Ocr, a DNA-mimicking protein of phage T7, posed a problem of charge and solvation. Its helical surface was crowded with carboxylates, which are costly to strip of water, interspersed with basic, aromatic and aliphatic side chains. An antibody Fv had to accommodate all of these at once.

Target sequence: MAMSNMTYNNVFDHAYEMLKENIRYDDIRDTDDLHDAIHMAADNAVPHYYADIFSVMASEGIDLEFEDSGLMPDTKDVIRILQARIYEQLTIDLWEDAEDLLNEYLEEVEEYEEDEE

Starting Fv: VH: QVQLVESGGGVVRPGRSLRLSCAASGFTFSSYEMNWVRQAPGKGLEWVAYIYLFGYHTYYRDSVKGRFTISRDDSKNTLYLQMNSLRTEDTAVYYCAREDLYEFSDGGYVRALDVWGLGTTVTVSS VL: DIVMTQSPLSLSVTPGEPASISCRSSQSLLLSYGKSSLDWYLQKPGHSPQLLIYLVSNRFSGVPDRFSGSGSGTEYTLKISRVEAEDVGVYYCMQRYLARITFGQGTKLEIK

Predicted starting complex, target first:
Amino acid sequence: MAMSNMTYNNVFDHAYEMLKENIRYDDIRDTDDLHDAIHMAADNAVPHYYADIFSVMASEGIDLEFEDSGLMPDTKDVIRILQARIYEQLTIDLWEDAEDLLNEYLEEVEEYEEDEE
Amino acid sequence: QVQLVESGGGVVRPGRSLRLSCAASGFTFSSYEMNWVRQAPGKGLEWVAYIYLFGYHTYYRDSVKGRFTISRDDSKNTLYLQMNSLRTEDTAVYYCAREDLYEFSDGGYVRALDVWGLGTTVTVSS
Amino acid sequence: DIVMTQSPLSLSVTPGEPASISCRSSQSLLLSYGKSSLDWYLQKPGHSPQLLIYLVSNRFSGVPDRFSGSGSGTEYTLKISRVEAEDVGVYYCMQRYLARITFGQGTKLEIK
Repeated sequence: MAMSNMTYNNVFDHAYEMLKENIRYDDIRDTDDLHDAIHMAADNAVPHYYADIFSVMASEGIDLEFEDSGLMPDTKDVIRILQARIYEQLTIDLWEDAEDLLNEYLEEVEEYEEDEE
Repeated sequence: QVQLVESGGGVVRPGRSLRLSCAASGFTFSSYEMNWVRQAPGKGLEWVAYIYLFGYHTYYRDSVKGRFTISRDDSKNTLYLQMNSLRTEDTAVYYCAREDLYEFSDGGYVRALDVWGLGTTVTVSS
Repeated sequence: DIVMTQSPLSLSVTPGEPASISCRSSQSLLLSYGKSSLDWYLQKPGHSPQLLIYLVSNRFSGVPDRFSGSGSGTEYTLKISRVEAEDVGVYYCMQRYLARITFGQGTKLEIK
């Protein structure tokens, strides 16, 4: 069976769609209220498949760093470190787009509310 | 052995507060996401709150948002649920639950709620 | 929130007979990796819930092979090929496609 090739852009696209849903669901109208929506979107999108995690990190240039302690991490430790790095990068990138997404939502809501008059 | 034990439940009047604790043992608590799930008498399971790694990332069900606060103290291996402005609807057994990684195919891992506590009972009545 | 609807809500089965429990979601649970974010839990009488099946069809450690899960998109099924007395309890489906987890209403399984 051929393995799925996931890139960081695919993971980000999923997170982006989740952020749009979170803004609508919570009816977010203020940038001060975006924090939870962004972190929920990133958490939802973090890949669960190990091979995809490595592909995502490579495509974004996210380096995996281990402390120089002489200890080798086990598989679960590596996966959790990779997930945390991808999560962190996703939140950074989602914040870059978040104001535009919010403004798009606000325009849509304003148009709808005016039509109800 | 991996174990979760809740405490802090009790009987209180509406509008009062309670703080639930979930003591963890047998695993590195700081490496795991944690949840609170509740069950009203004779009813089904209802997710309440979630806390991600590092403690700064939390989610709540709508009916408790603004009233409940999930938190963790990794140095004490303890999960908390601060419940303010309690309502009769909050009456339930409260469980804490751990998320861990499980392989589902070669190199594929997902998180699942693998360990649940025994529960602590909260009764909100006038 | 994603609404999870189970049917039937109650099921009475003769020992040795099969059982089937359905779970429908209000939207697709399909992840970008081709797997659906759908788990099954069992709560035996007087006990806390226990994980049975994760990601639609993967049995948790110690779960007998008479339990199986299937489905995709918005419709999922848990099957027990031959019900035993120890299978009594309430079965819940659960989604985690969105970070706000939701459960089905539960299906109570009883022995005739």

No experimental measurements were involved; all structures and binding effects were computational predictions. Antibody residues carry the prefix HC (heavy chain) or LC (light chain) and are numbered sequentially along each chain, while unprefixed residues belong to Ocr. Each variant was built on the best design so far, called the template.

Once HC Gly108→Met was made, the predicted interaction with Ocr was undermined. The glycine, in CDR-H3, had only grazed Tyr50. The variant could not be placed reliably, so no contacts explained the loss, and it was discarded.

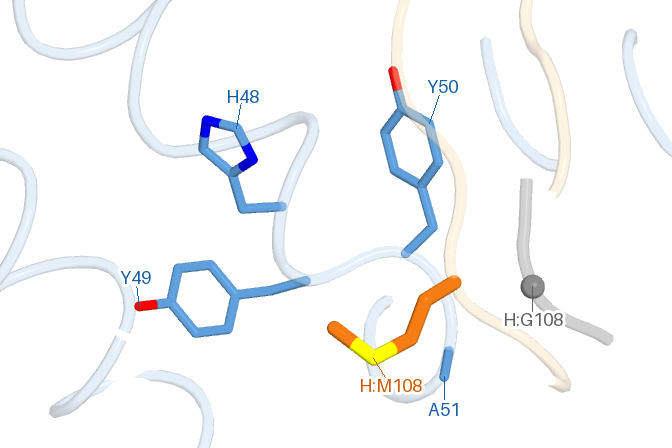
HC Gly108→Met, with the old residue in gray, the new in orange, and Ocr His48, Tyr49, Tyr50 and Ala51 in blue. Dashes in these pictures mark polar contacts in a single prediction; the description keeps to bonds found in a majority of the models.

For LC Tyr97→Trp, the computed verdict was strongly stabilizing, and this variant became the template. In CDR-L3, tyrosine had rested against His14 and Met18, with a backbone hydrogen bond to Asn44. Tryptophan lay against Tyr25 instead, and the pose shifted. HC Thr28 and HC Ser31 gained hydrogen bonds to Asp77, while HC Asp100 lost its salt bridge to Arg80. The benefit may have come from both the broad indole surface and the reseating of the Fv.

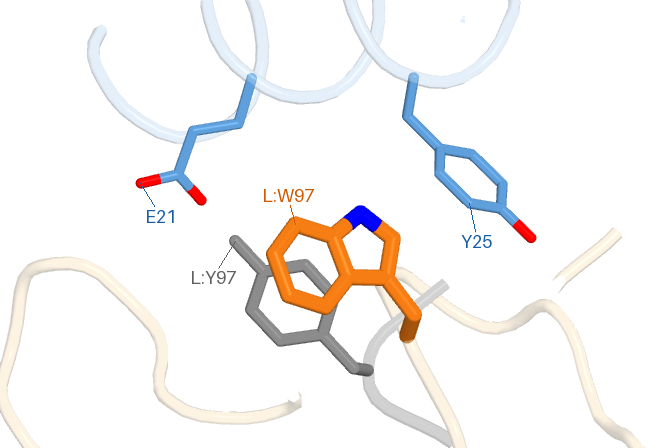
LC Tyr97→Trp near Ocr Glu21 and Tyr25, with the old binder laid onto the new pose.

On the next prediction, LC Arg100→His would make binding weaker. This CDR-L3 arginine had formed a salt bridge with Asp26 and lain against Met40. Histidine, shorter and mostly neutral, offered only a hydrogen bond to Asp26, probably a poorer match in this setting. The template was kept.

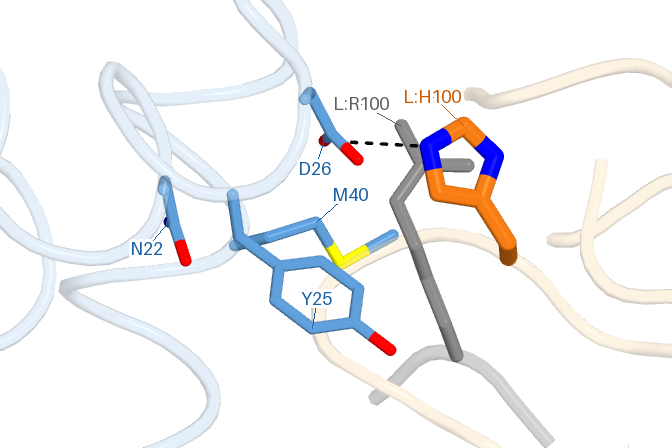
LC Arg100→His with Ocr Asn22, Tyr25, Asp26 and Met40.

When HC Phe54→Ile was introduced, modelled binding declined. The CDR-H2 phenyl ring had covered Ile81 and Ala84, whereas isoleucine found no lasting partner and the Fv adopted another pose. Hydrophobicity without the ring's reach was apparently insufficient, and phenylalanine stayed.

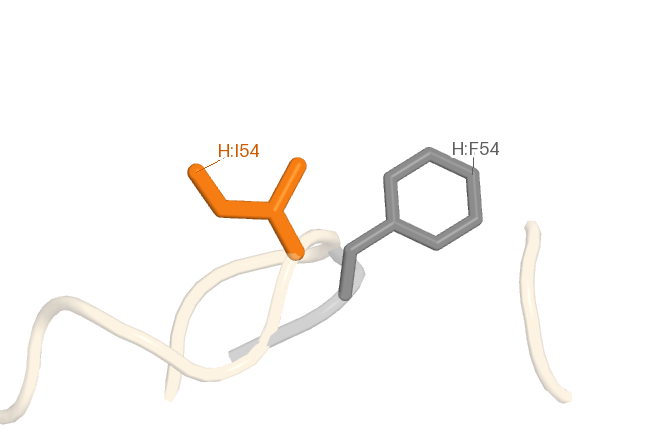
HC Phe54→Ile, with the old binder laid onto the new pose and no Ocr residue near enough to draw.

With HC Ser31→Thr applied, contact with Ocr was expected to strengthen slightly, and the mutation was carried forward. Threonine preserved this CDR-H1 position's hydrogen bond to Asp77 and backbone hydrogen bond to Arg80, and extended its packing from Arg80 to Asp77 and Ile81. The added methyl group plausibly improved the fit without sacrificing the hydroxyl.

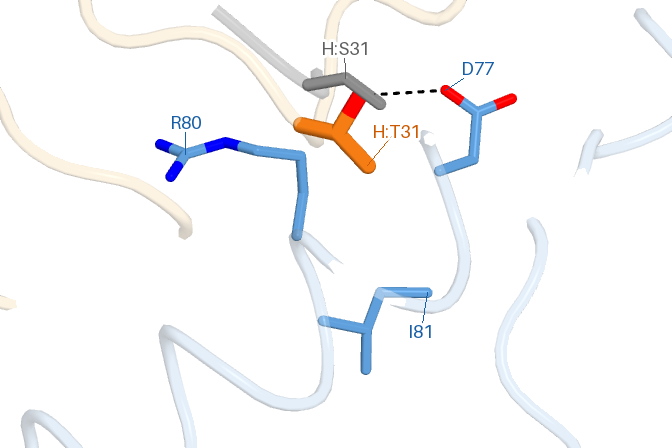
HC Ser31→Thr with Ocr Asp77, Arg80 and Ile81.

Once HC Tyr52→Arg was made, the computed interaction weakened, and the template stood. The CDR-H2 tyrosine had lain against Asp43, Ala84 and Tyr87. Arginine paired with Asp43 and still met Tyr87, but left Ala84. The pose shifted, and HC Thr28 and HC Thr31 lost their hydrogen bonds to Asp77. The new salt bridge seemingly could not repay that disruption.

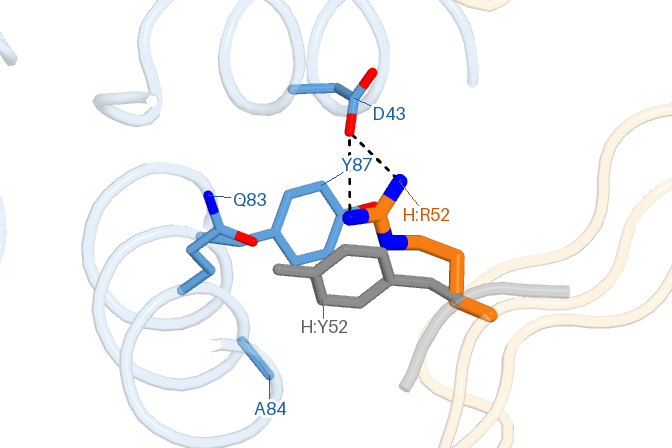
HC Tyr52→Arg with Ocr Asp43, Gln83, Ala84 and Tyr87.

For LC Leu31→Met, the predicted verdict was neutral, and the mutation was not adopted. Leucine in CDR-L1 had scarcely reached Met18 and Glu21, while the flexible methionine settled against Met18. Elsewhere, gains and losses appeared to cancel: HC His57 engaged His35, for example, but HC Tyr52 left Asp43.

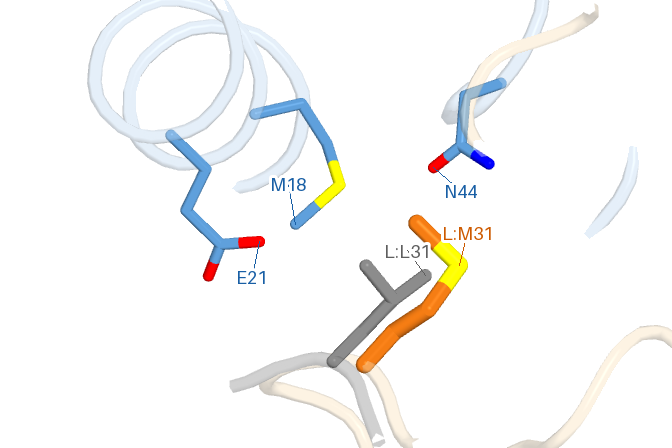
LC Leu31→Met with Ocr Met18, Glu21 and Asn44.

By prediction, HC Tyr109→Leu together with LC Ala99→Asn would make binding far weaker. The CDR-H3 position exchanged Tyr50 for Asp43, Pro47 and Tyr87. The CDR-L3 position gave up a nonpolar contact with Met40 for packing and a backbone hydrogen bond at Asp36. The Fv sat differently, and neither mutation could be blamed separately. Both were dropped.

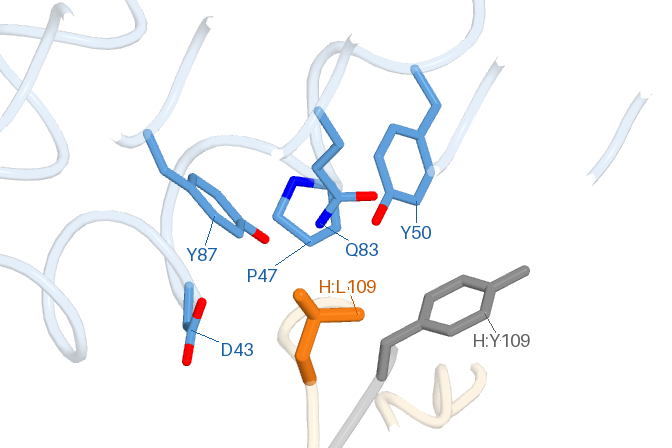
HC Tyr109→Leu near Ocr Asp43, Pro47, Tyr50 and Tyr87, with the old binder laid onto the new pose.

When LC Trp97→Leu was introduced, predicted binding declined. The indole had pressed against Glu21 and Tyr25, but leucine merely brushed Met18 and Asn44, and neighbouring LC Leu98 lost Glu21 and Asn22. The smaller side chain probably supported this edge of the interface less well, so tryptophan remained.

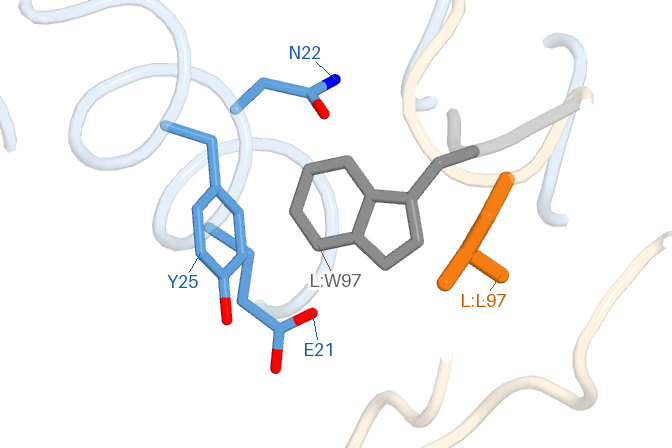
LC Trp97→Leu with Ocr Glu21, Asn22 and Tyr25.

With HC Tyr56→Arg and LC Arg100→His applied together, binding was expected to weaken greatly, and the pair was rejected. The CDR-H2 tyrosine had spanned Ala84, Tyr87 and Glu88, while LC Arg100 had engaged Tyr25 and Asp26. No dependable arrangement emerged for the variant. The histidine alone had done less harm on an earlier template, suggesting that replacing the tyrosine added to the damage.

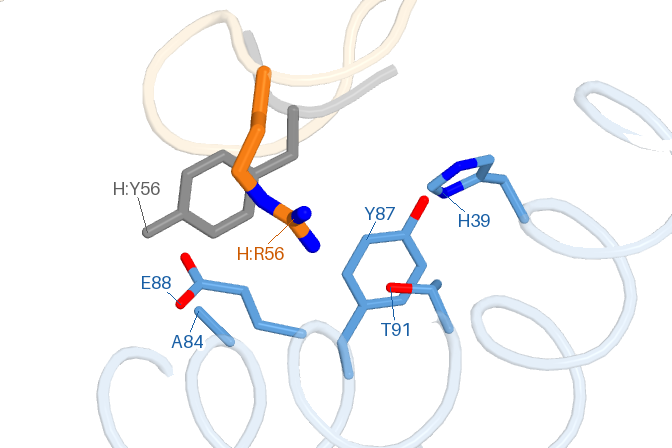
HC Tyr56→Arg with Ocr His39, Ala84, Tyr87 and Glu88.

Once LC Trp97→Leu and LC Arg100→His were combined, the modelled interaction was roughly preserved, and the template was unchanged. Both positions left Tyr25, and their contacts with Glu21 and Asp26 vanished. Leucine only skimmed Met18 and Asn44, and histidine had no consistent partner. However, HC Phe27 and HC Ser30 reached the Ocr loop bearing Phe66, Asp68 and Ser69, which may explain why two separately harmful mutations did not add up.

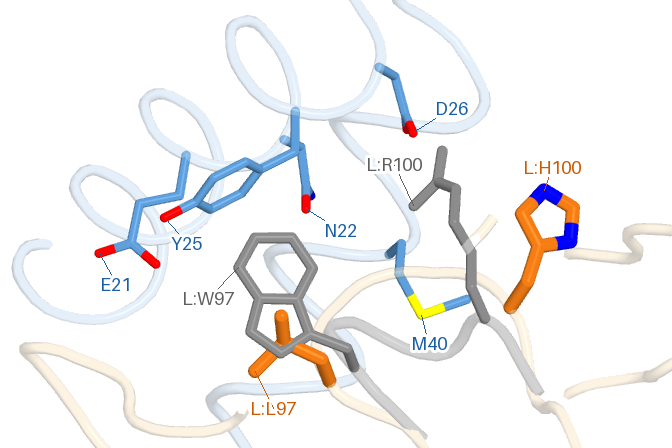
LC Trp97→Leu and LC Arg100→His with Ocr Glu21, Tyr25, Asp26 and Met40.

For HC Tyr52→Met, the computed verdict was destabilizing, and tyrosine was retained. Methionine kept Ala84 and Tyr87 but lost Asp43. As with arginine, the pose shifted and HC Thr28 parted from Asp77, suggesting that a rigid ring seated the heavy chain better than either flexible side chain.

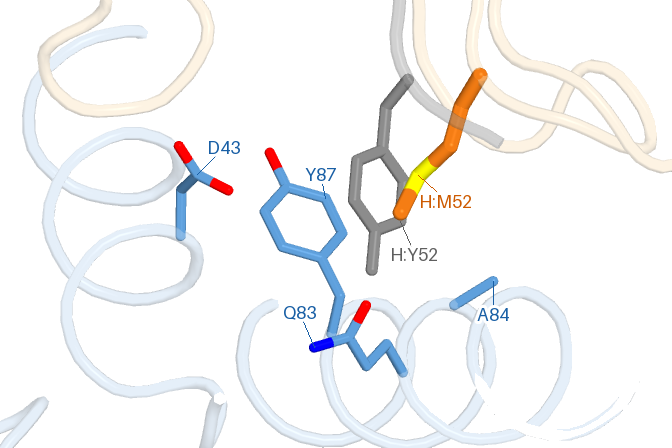
HC Tyr52→Met with Ocr Asp43, Gln83, Ala84 and Tyr87.

As predicted by the calculation, LC Leu31→Phe would probably make binding weaker, and it was set aside. Like methionine, the ring turned a glancing approach to Met18 into packing. Yet LC Tyr33 lost Glu17 and LC Leu98 lost Glu21, while LC Arg96 gained a salt bridge to Asp43. These mixed exchanges offered no clear explanation.

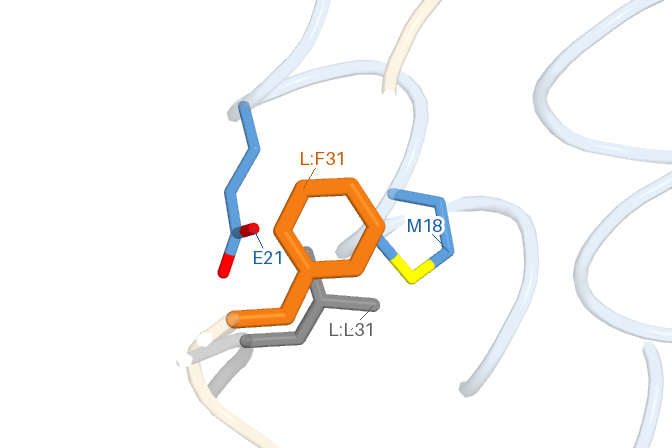
LC Leu31→Phe with Ocr Met18 and Glu21.

When HC Asp100→Trp and LC Ser32→Gly were introduced, predicted binding improved, and both entered the template. The CDR-H3 aspartate's salt bridge to Lys76 and the CDR-L1 serine's hydrogen bonds to Glu21 disappeared, and neither replacement held a steady contact. The benefit therefore seemed indirect: HC Tyr56 gained hydrogen bonds to His39 and Glu88, and HC Glu103 met Pro47. The two mutations' contributions could not be separated.

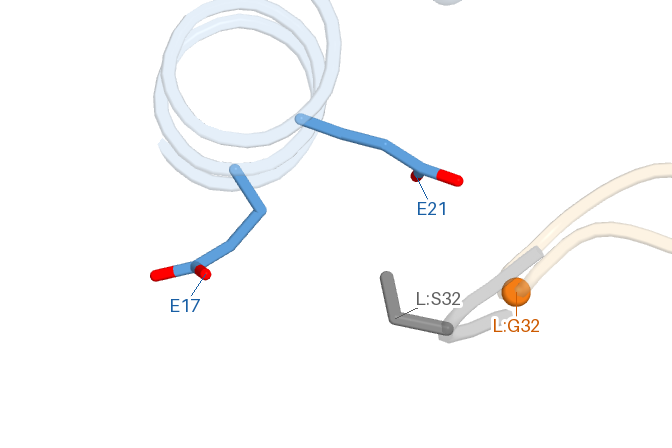
LC Ser32→Gly with Ocr Glu17 and Glu21.

With HC His57→Lys applied, binding was expected to weaken, though with some doubt, and histidine was kept. In CDR-H2 it had hydrogen-bonded to Asp36 and rested on His39 and Met40. Lysine formed a salt bridge with Asp36 and a hydrogen bond to His35, but left Met40. Hydrogen bonds from HC Tyr50 to Asp43 and from the HC Tyr56 backbone to His39 also broke, perhaps outweighing the ion pair.

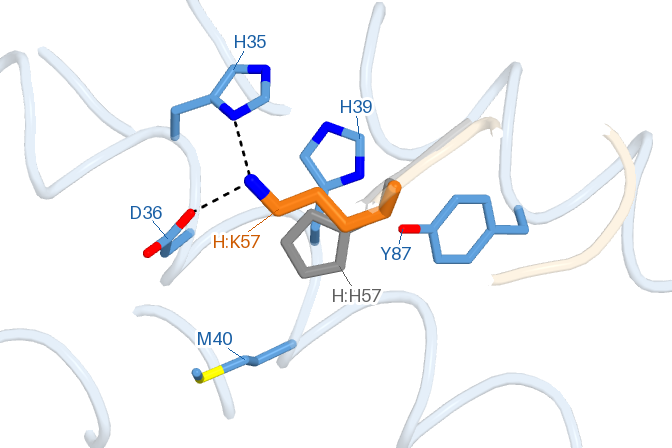
HC His57→Lys with Ocr His35, Asp36, His39 and Met40.

The best design carried HC Ser31→Thr, HC Asp100→Trp, LC Ser32→Gly and LC Tyr97→Trp. Its interface was confidently modelled, and its predicted binding far surpassed that of the starting Fv.

Final Fv: VH: QVQLVESGGGVVRPGRSLRLSCAASGFTFSTYEMNWVRQAPGKGLEWVAYIYLFGYHTYYRDSVKGRFTISRDDSKNTLYLQMNSLRTEDTAVYYCAREWLYEFSDGGYVRALDVWGLGTTVTVSS VL: DIVMTQSPLSLSVTPGEPASISCRSSQSLLLGYGKSSLDWYLQKPGHSPQLLIYLVSNRFSGVPDRFSGSGSGTEYTLKISRVEAEDVGVYYCMQRWLARITFGQGTKLEIK

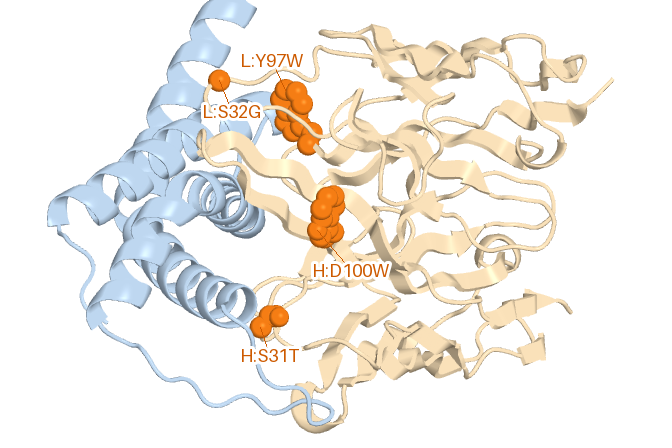
The final complex, with Ocr in pale blue, the Fv in pale orange and the mutated side chains as orange spheres.

Overall, the predictions favored aromatic side chains on Ocr's exposed helices: HC Tyr52, HC Phe54 and probably HC Tyr56 across the patch formed by Ile81, Ala84 and Tyr87, and LC Trp97 against Tyr25. Around these, they favored well-placed polar groups, with threonine at HC 31 for Asp77, probably histidine at HC 57 for Asp36, and arginine at LC 100 for Asp26, although LC Trp97 and LC Arg100 could be replaced together with little change. Direct contacts from HC 100 and LC 32 were dispensable as a pair, and extra packing at LC 31 brought no gain. The changes to avoid were methionine at HC 108, trading the CDR-H2 rings for aliphatic side chains, and replacing those rings with positive charges simply because the target was acidic.